# Reading an interface: a minibinder for a WYL domain-containing protein

Target, a WYL domain-containing protein from the Patescibacteria group: MNPVLIETIRKAVEARRPISFEYEKEGKVCGERIGNPHVVFAGKTRDGIPRVWIHVVQTGGVSDTLDDFPEWRMFIGEFIRNVVVLEDERQFEVFDGYNPDSHIYTGTEILAKI

Starting binder, a 91-residue minibinder: QKKKKFKKLRKELKEAIKEFEKLSGIKFDDQFYLQLPKKEKEMEKIQIIKDLFEEAIEELIELKKQGASDEELQEFINDILSEIPFYVFPQ

Predicted starting complex, target first:
Amino acid sequence: MNPVLIETIRKAVEARRPISFEYEKEGKVCGERIGNPHVVFAGKTRDGIPRVWIHVVQTGGVSDTLDDFPEWRMFIGEFIRNVVVLEDERQFEVFDGYNPDSHIYTGTEILAKI
Amino acid sequence: QKKKKFKKLRKELKEAIKEFEKLSGIKFDDQFYLQLPKKEKEMEKIQIIKDLFEEAIEELIELKKQGASDEELQEFINDILSEIPFYVFPQ
């Protein structure tokens, strides 16, 4: 896990700034993704493997499974590469229906949230 | 027909989630339900998620029959909830 990368995303969440990143996971399309990070949280898989998750509203870029954006996507921090905070972009608006107390995050450690 | 099987599978997934909510006391919000896979090309993922909840339901019932404490039940529930992002949501 890259703590510098995670801290970069945490700050983007707190500042409500969009990010550009790549996602390098076996079986996933390569290329740039653009999105609005809402939550960074840590947990464990069923086998006890620690994971950091980043809950992003993807607004652009590549995707394996989607025809339209914006859409919620969940990324594993270990596979995120080349994060750039888009400081010149406007603050993003919190996505409609976002619930910071959602059971999506239950049983986890919240590292940053809007 | 593949379309008919897809619609049945989606219904079964929602029923499994509702049964888990009943047994666990968890109430998932609209954000959770909106993010579930819902396209025919995602049938395999829907099946995996359904199996996750059905296995959790069976274990939860067994733990209750064995007299597991509320704390033990809550630990199991939390373990299942921590797996949801790994299997459920698109990346």
């Amino acid at each position: 896990m890259n703590p510098v990368l995670i801290e970069t995303i945490r700050k983007a969440v707190e500042a409500r700034r969009p990010i550009s990143f790549e996602y390098e996971k076996e079986g996933k399309v390569c290329g740039e993704r653009i999105g609005n990070p809402h939550v960074v949280f840590a947990g464990k898989t069923r086998d006890g493997i620690p994971r950091v998750w980043i809950h992003v509203v993807q607004t652009g870029g590549v995707s394996d499974t989607l025809d339209d954006f914006p859409e919620w996507r969940m990324f594993i921090g270990e596979f995120i590469r080349n994060v750039v905070v888009l400081e010149d972009e406007r603050q993003f608006e919190v996505f409609d229906g976002y619930n910071p107390d959602s059971h999506i995050y239950t049983g986890t450690e919240i590292l940053a949230k809007i | 027909q593949k379309k008919k099987k897809f619609k049945k599978l989606r219904k079964e997934l929602k029923e499994a989630i509702k049964e888990f909510e009943k047994l666990s006391g968890i109430k998932f919000d609209d954000q959770f339900y909106l993010q579930l896979p819902k396209k025919e090309k995602e049938m395999e993922k829907i099946q995996i998620i359904k199996d996750l909840f059905e296995e959790a339901i069976e274990e939860l019932i067994e733990l209750k029959k064995q007299g597991a404490s509320d704390e033990e039940l809550q630990e199991f529930i939390n373990d299942i909830l921590s797996e949801i992002p790994f299997y459920v949501f698109p990346q």

The site on the target included strands bearing F41, R51, W53, H55 and W72 to I76, a helical stretch from H103 to Y105, and loops carrying Y23, R46, D67, N99 and T106. Every structure and outcome here was computed, and none was measured.

The starting binder had no reliable docked pose. Each design added mutations to the binder and was compared with the incumbent, the best design up to that point.

## 1. F86D

F86D, in helix 4, increased predicted affinity and became the incumbent. The phenylalanine version could not be placed with confidence, whereas D86 lay against target R51 and W53, forming a salt bridge with the arginine and a hydrogen bond with the tryptophan. A carboxylate can satisfy both partners, which probably helped fix the binder's position.

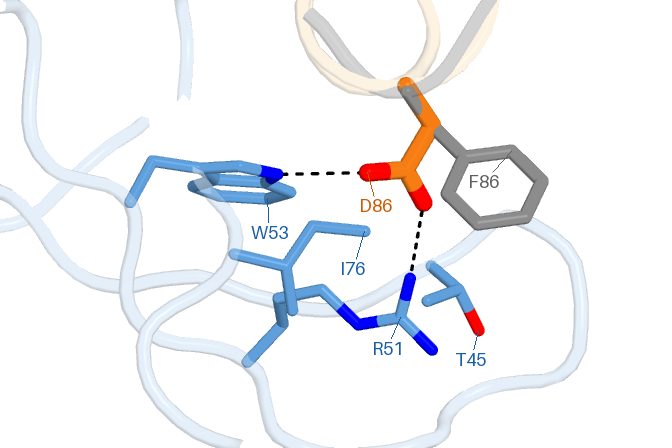
F86D beside target T45, R51, W53 and I76, with the old side chain gray, the new one orange and target residues blue. Here and below, any dashes link polar atoms that lie close in one sampled model; the text goes by what most predictions agree on, which may be fewer bonds.

## 2. K27S and D29L

The loop mutations K27S and D29L were predicted to destabilize the complex severely and were discarded. No dependable pose remained. K27 had only grazed target H103, but D29 had hydrogen-bonded to target N99 and S102, which a leucine side chain cannot do. That loss was the likelier cause, although the mutations were not separated.

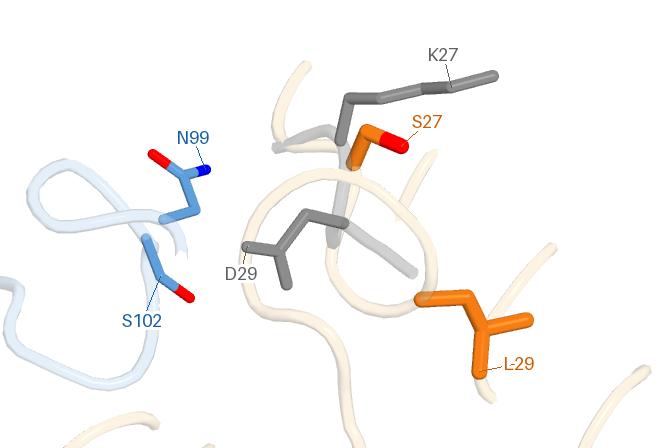
K27S and D29L laid onto the earlier pose, near target N99 and S102.

## 3. D79Y and S82V

With D79Y and S82V in helix 4, the design scored above the incumbent and replaced it. D79 had made no lasting contact, while Y79 rested on target R46 and hydrogen-bonded to its backbone. V82, like the serine, brushed target K44 and W53, and now also T45, G107 and T108. The extra coverage may have outweighed the loss of binder E83's salt bridge to target R46.

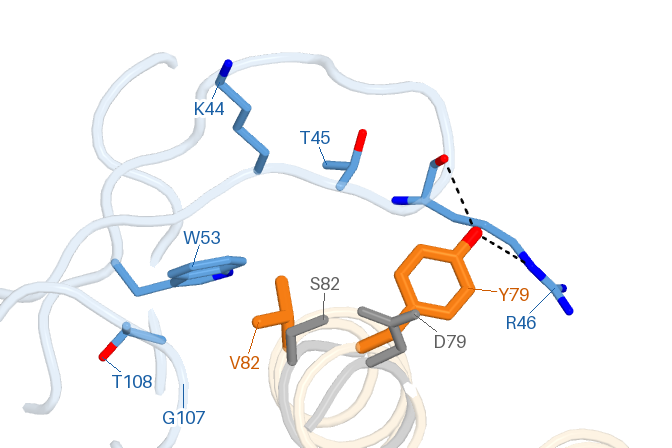
D79Y and S82V among target K44, T45, R46, W53, G107 and T108.

## 4. E83Q and F89I

Predicted affinity decreased sharply with E83Q and F89I, so neither was kept. The binder could no longer be placed reliably. E83 had lain along target R46 and hydrogen-bonded to its backbone, and F89 had covered target M74 and I104. Removing a negative charge near the arginine, shortening the hydrophobic side chain, or both could have been responsible.

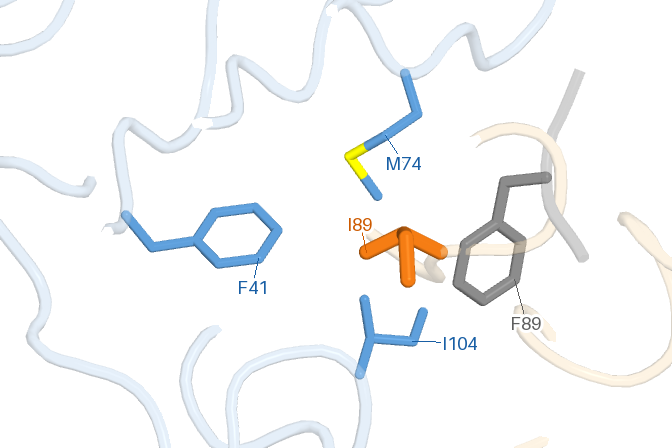
F89I laid onto the earlier pose, near target F41, M74 and I104.

## 5. Q31L and E83W

Q31L and E83W were predicted to weaken binding, and the incumbent stayed. In helix 2, L31 retained contact with target W72 and I104 and reached H55, but gave up glutamine's hydrogen bonds to Y105 and the N99 backbone. W83 still touched target R46 without bonding to its backbone, and binder Q35 lost its hydrogen bond to target H55. Nonpolar contact seemed a poor substitute for these polar links.

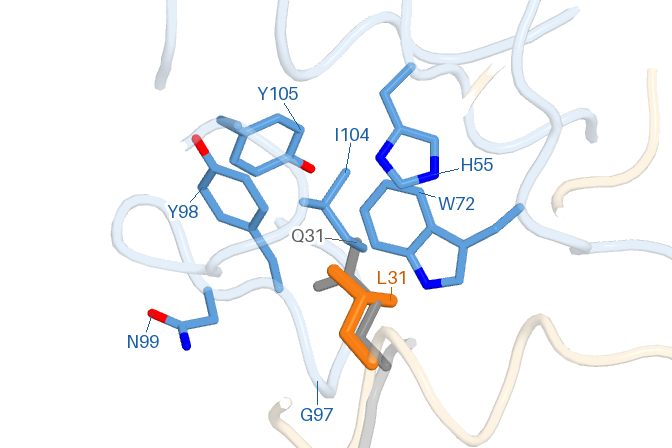
Q31L with target H55, W72, G97, Y98, N99, I104 and Y105.

## 6. P90S and Q91E

The C-terminal pair P90S and Q91E scored below the incumbent and was dropped. P90 had leaned on target R73 and shared a backbone hydrogen bond with M74; S90 instead hydrogen-bonded to W53 and touched I76. E91 took over the M74 backbone bond and formed salt bridges with target K28 and R73, but sat near the like-charged D64. That repulsion, or binder P85's lost contact with target M74, may have offset the gains.

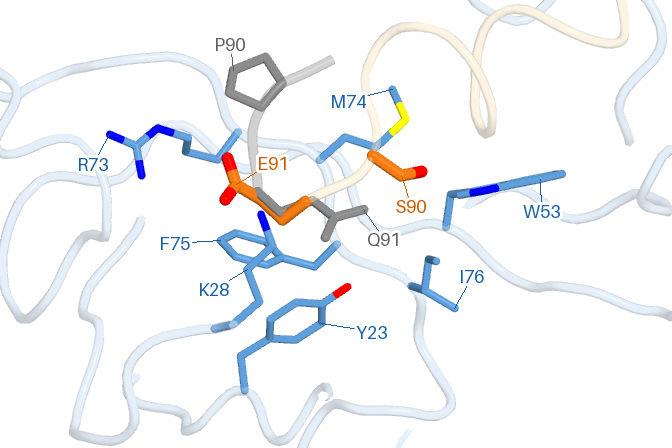
P90S and Q91E near target Y23, K28, W53, R73, M74, F75 and I76.

## 7. E54Q, L73I and E83D

Together, E54Q, L73I and E83D were predicted to weaken binding greatly and were rejected. Binder positions 54, in helix 3, and 73, in helix 4, had no steady target contact before or after. D83 exchanged glutamate's hydrogen bond to the target R46 backbone for a salt bridge with that residue. These contacts did not explain so large a drop.

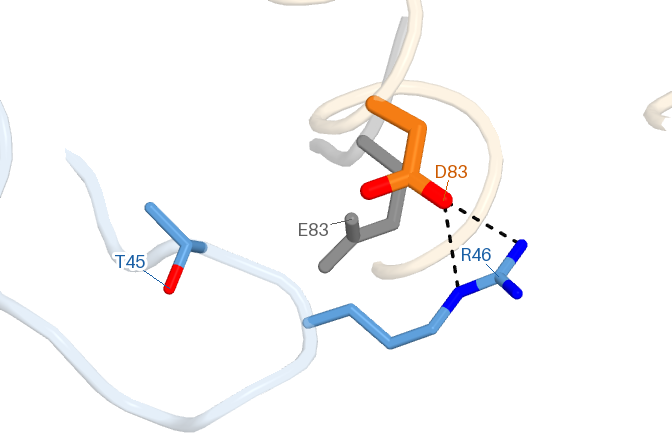
E83D beside target T45 and R46.

## 8. N78D and Q91E

N78D with Q91E scored far below the incumbent, which was retained. N78 had rested on target G107, whereas D78 made no persistent contact. E91 again paired with target K28 and R73 while approaching D64. Binder D86 also lost its hydrogen bond to target W53, and binder P85 left target M74. New salt bridges at the tail apparently could not compensate for disturbance along helix 4.

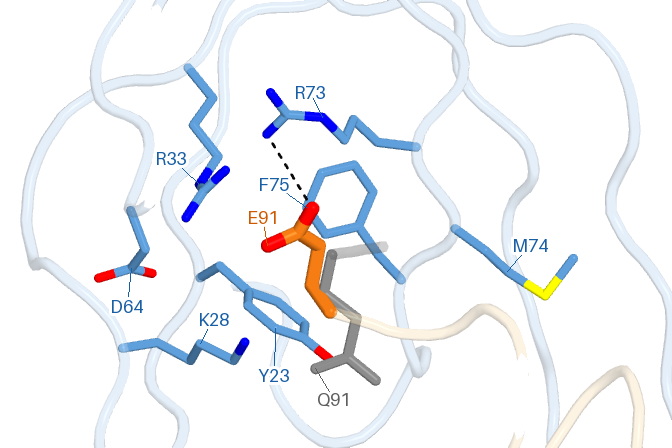
Q91E among target Y23, K28, R33, D64, R73, M74 and F75.

## 9. I61K and P90S

Combining I61K with P90S decreased predicted affinity, and the pair was set aside. Position 61, in helix 3, stayed out of the interface. S90 again traded proline's contacts with target R73 and M74 for W53 and I76. Binder P85 lost target M74 once more, and binder Q31 lost its hydrogen bond to target Y105. These losses may have mattered, though an indirect effect of K61 remained possible.

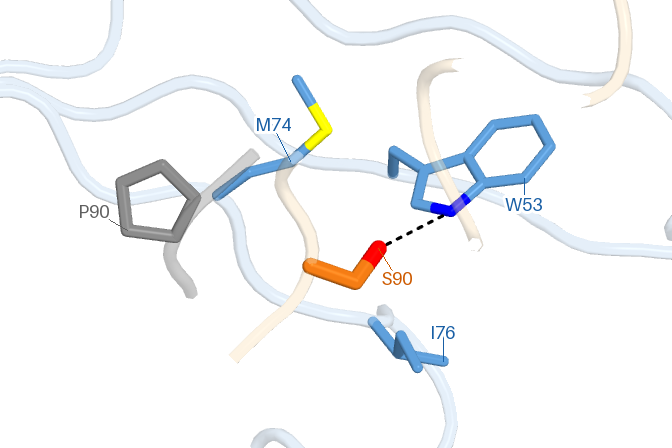
P90S near target W53, M74 and I76, with the old binder laid onto the new pose.

## 10. P85V and P90S

P85V and P90S were predicted to stabilize the complex greatly, giving a new incumbent. V85 kept proline's contacts with target F41, W53 and M74 and added I104. S90 touched target I76, while binder Q91 gained a backbone hydrogen bond to target Y23 and binder E83 regained its salt bridge to target R46.

Valine suits this hydrophobic patch and, unlike proline, supplies a backbone NH to the helix. Since P90S had appeared in unsuccessful designs, V85 was the more plausible contributor, but it was never tested alone.

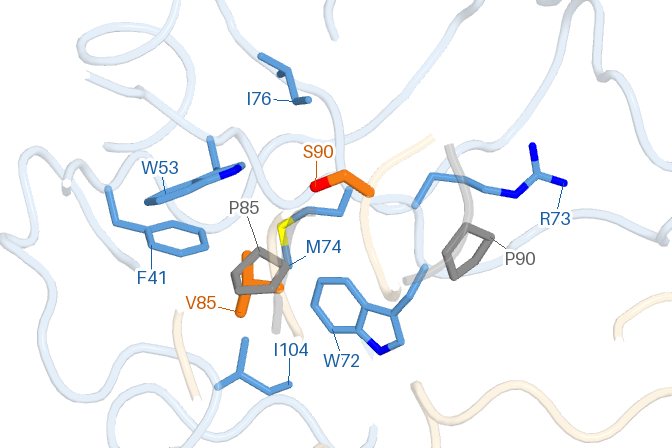
P85V and P90S with target F41, W53, W72, R73, M74, I76 and I104.

## 11. Q74S

Q74S left predicted affinity essentially unchanged and was not adopted. The helix 4 glutamine had only skimmed target T106, and serine made no steady contact. Such a marginal touch seemed to contribute little.

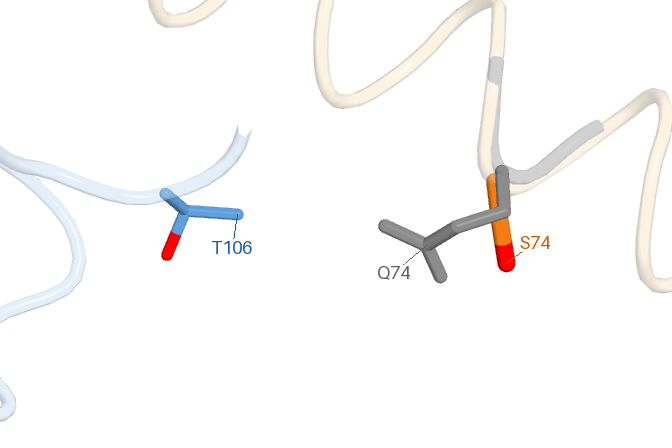
Q74S near target T106.

## 12. K39I

The loop mutation K39I scored about level with the incumbent, which remained in place. Lysine had formed a salt bridge with target D67, and isoleucine offered no lasting contact in return. The bridge appeared dispensable, as charge pairs on protein surfaces often are.

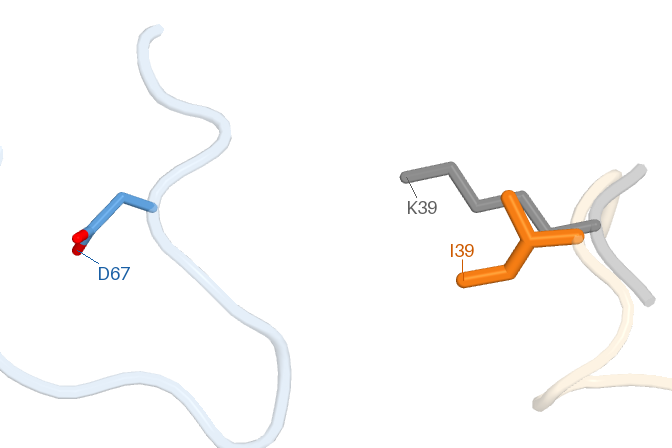
K39I near target D67.

## 13. K27F, L34F and Q91W

K27F, L34F and Q91W were predicted to destabilize the complex and were not carried forward. F27 grazed target H103 just as lysine had, and F34, in helix 2, lost leucine's light contact with target W72. W91 preserved glutamine's backbone hydrogen bonds to target Y23, K25 and M74 and added contact with K28. The larger rings bought little new interface, but the contacts gave no clear cause for the decline.

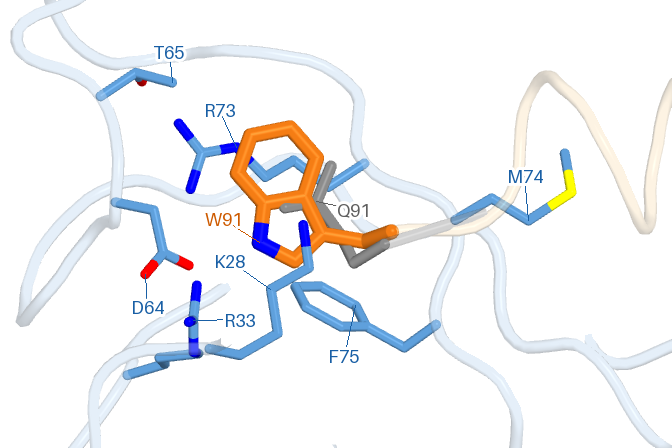
Q91W among target K28, R33, D64, T65, R73, M74 and F75.

## 14. L81Q

On its own, L81Q caused a large decrease in predicted affinity, so leucine stayed. Both side chains lay against target T106, and Q81 even added a hydrogen bond to the target H103 backbone. This helix 4 position probably needed hydrophobic character, either against the target or within the binder, and a new hydrogen bond may not have repaid the cost of burying an amide.

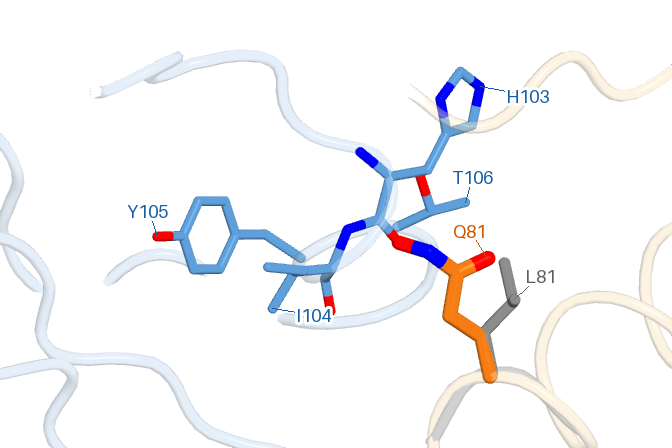
L81Q beside target H103, I104, Y105 and T106.

## 15. F89M and S90V

F89M and S90V were predicted to leave binding about as strong as before, and the incumbent was kept. M89 held phenylalanine's contact with target M74 and reached I104, while V90 added M74 to serine's contact with I76. Elsewhere, binder F28, D29 and Q31 lost contacts with target H103, S102 and the N99 backbone, respectively. Gains at one end of the site may have balanced losses at the other.

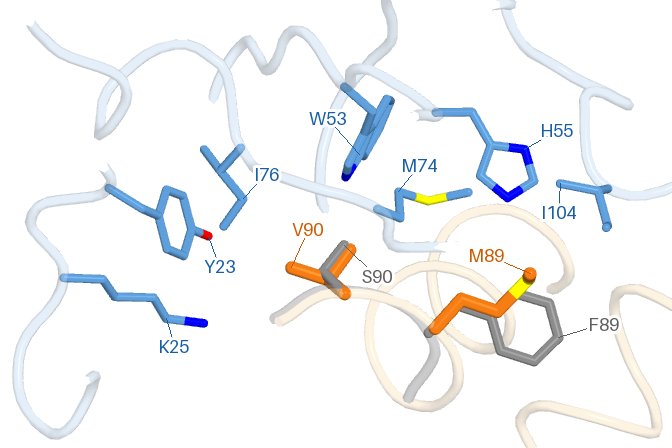
F89M and S90V with target Y23, K25, W53, H55, M74, I76 and I104.

## 16. Q35A and V82K

Predicted affinity decreased steeply with Q35A and V82K, and both were discarded. In helix 2, Q35 had hydrogen-bonded to target H55 and lain against H55 and W72; alanine merely brushed I104. K82 gave up valine's packing on target W53 for glancing contacts with K44, G107 and T108, bringing a positive charge near a lysine. Binder Y79 also lost its hydrogen bond to target R46. Either mutation could have been costly.

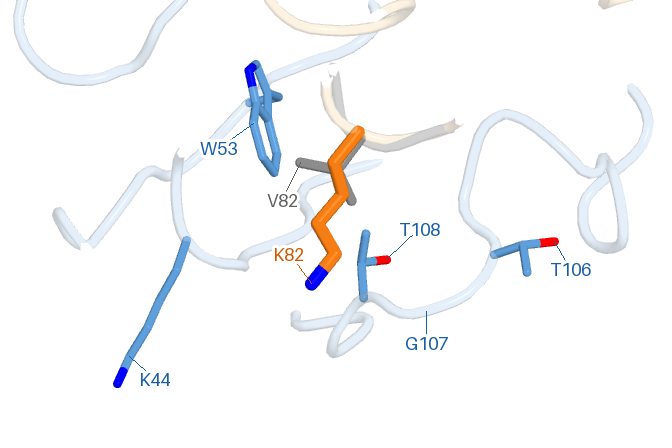
V82K among target K44, W53, T106, G107 and T108.

## 17. Q31T, Q35N and V85A

The design carrying Q31T, Q35N and V85A scored far below the incumbent and was rejected. T31 kept target W72 but lost Y98, I104 and the hydrogen bond to the N99 backbone. N35 lost the hydrogen bond to target H55, and A85 no longer reached F41 or W53. The pose shifted, and binder L81 left target T106. The shorter side chains probably could not span the original interface, though their separate effects were unknown.

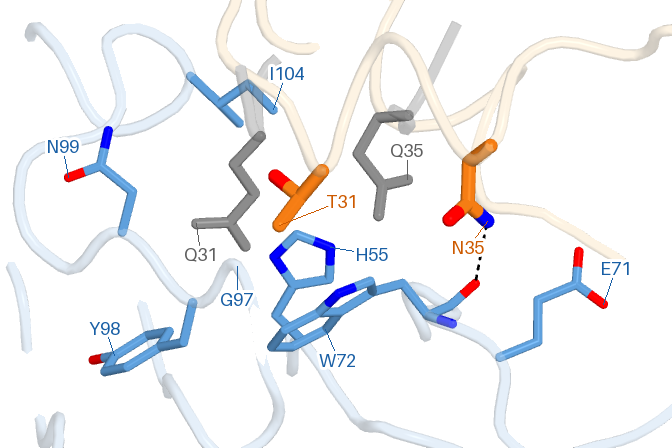
Q31T and Q35N near target H55, E71, W72, G97, Y98, N99 and I104.

## 18. N78D, I80T and E83D

N78D, I80T and E83D, all in helix 4, were predicted to strengthen binding and formed the new incumbent. D78 kept asparagine's contact with target G107, T80 lightly touched target R46 where isoleucine had not, and D83 preserved the salt bridge to R46. Binder Y79 gained contact with target T45 but lost its hydrogen bond to R46.

Extra negative charge may have suited this basic part of the target. However, N78D and E83D had each appeared in a much poorer design, so any benefit probably depended on the surrounding sequence.

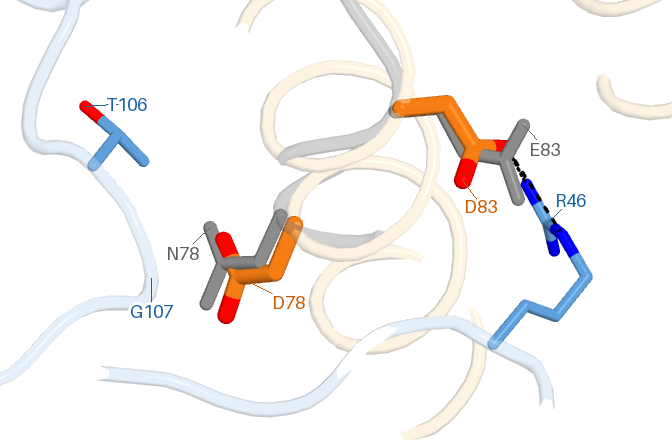
N78D and E83D with target R46, T106 and G107.

## 19. K39Q

K39Q was predicted to weaken binding, leaving the incumbent in place. Glutamine replaced the salt bridge to target D67 with hydrogen bonds to D67 and the L66 backbone. Because isoleucine had been tolerated here, lost charge alone was an unconvincing explanation. The new bonds may instead have tugged on neighbouring contacts: binder L34 lost target W72, Q35 lost target I104, and D29 lost its bond to the target H103 backbone.

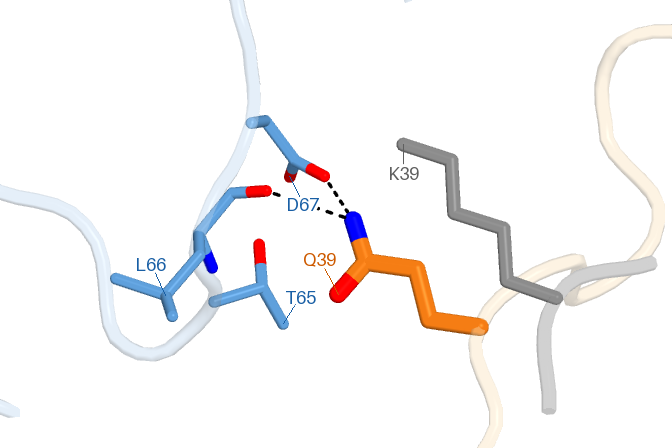
K39Q beside target T65, L66 and D67.

## The final design

Design 18 was the best overall. It scored far above the start and had a confidently predicted interface, having accumulated N78D, D79Y, I80T, S82V, E83D, P85V, D86 in place of F86, and P90S.

Final binder: QKKKKFKKLRKELKEAIKEFEKLSGIKFDDQFYLQLPKKEKEMEKIQIIKDLFEEAIEELIELKKQGASDEELQEFIDYTLVDIVDYVFSQ

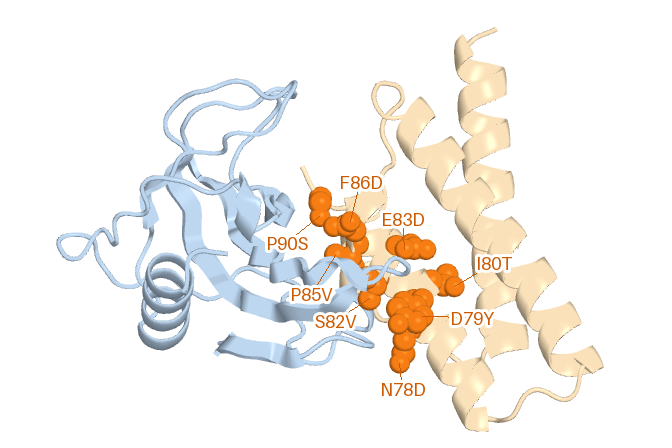
The final complex, with the target pale blue, the binder pale orange and side chains that differ from the start as orange spheres.

## What the predictions favor

The predictions favored a helix 4 with hydrophobic contacts flanked by acids. Valine at binder position 85 covered target F41, W53, M74 and I104, with V82 against W53 and L81 against T106. D86 paired with target R51 and W53, while an acid at 83 and tyrosine at 79 engaged target R46. The strongest evidence concerned aspartate at 86 and leucine at 81, since those positions were mutated alone.

Around helix 2, the favored side chains were polar and able to reach their partners: binder D29 for target N99 and S102, Q31 for the N99 backbone, and Q35 for H55. Binder I26 and F28 rested on target H103, and F32 on I104. At the C-terminus, Q91 bonded through its backbone to target Y23, K25 and M74. Binder positions 89 and 90 tolerated methionine and valine together, and 74 tolerated serine.

The predictions argued against glutamine at 81 or 39. With less certainty, because the mutations came in groups, they also disfavored leucine at 29 or 31, shorter residues at 31, 35 and 85, lysine at 82, uncharged residues at 83, isoleucine at 89, and glutamate or tryptophan at 91. A new hydrogen bond or salt bridge did not by itself ensure higher predicted affinity, especially when existing contacts were lost along with it.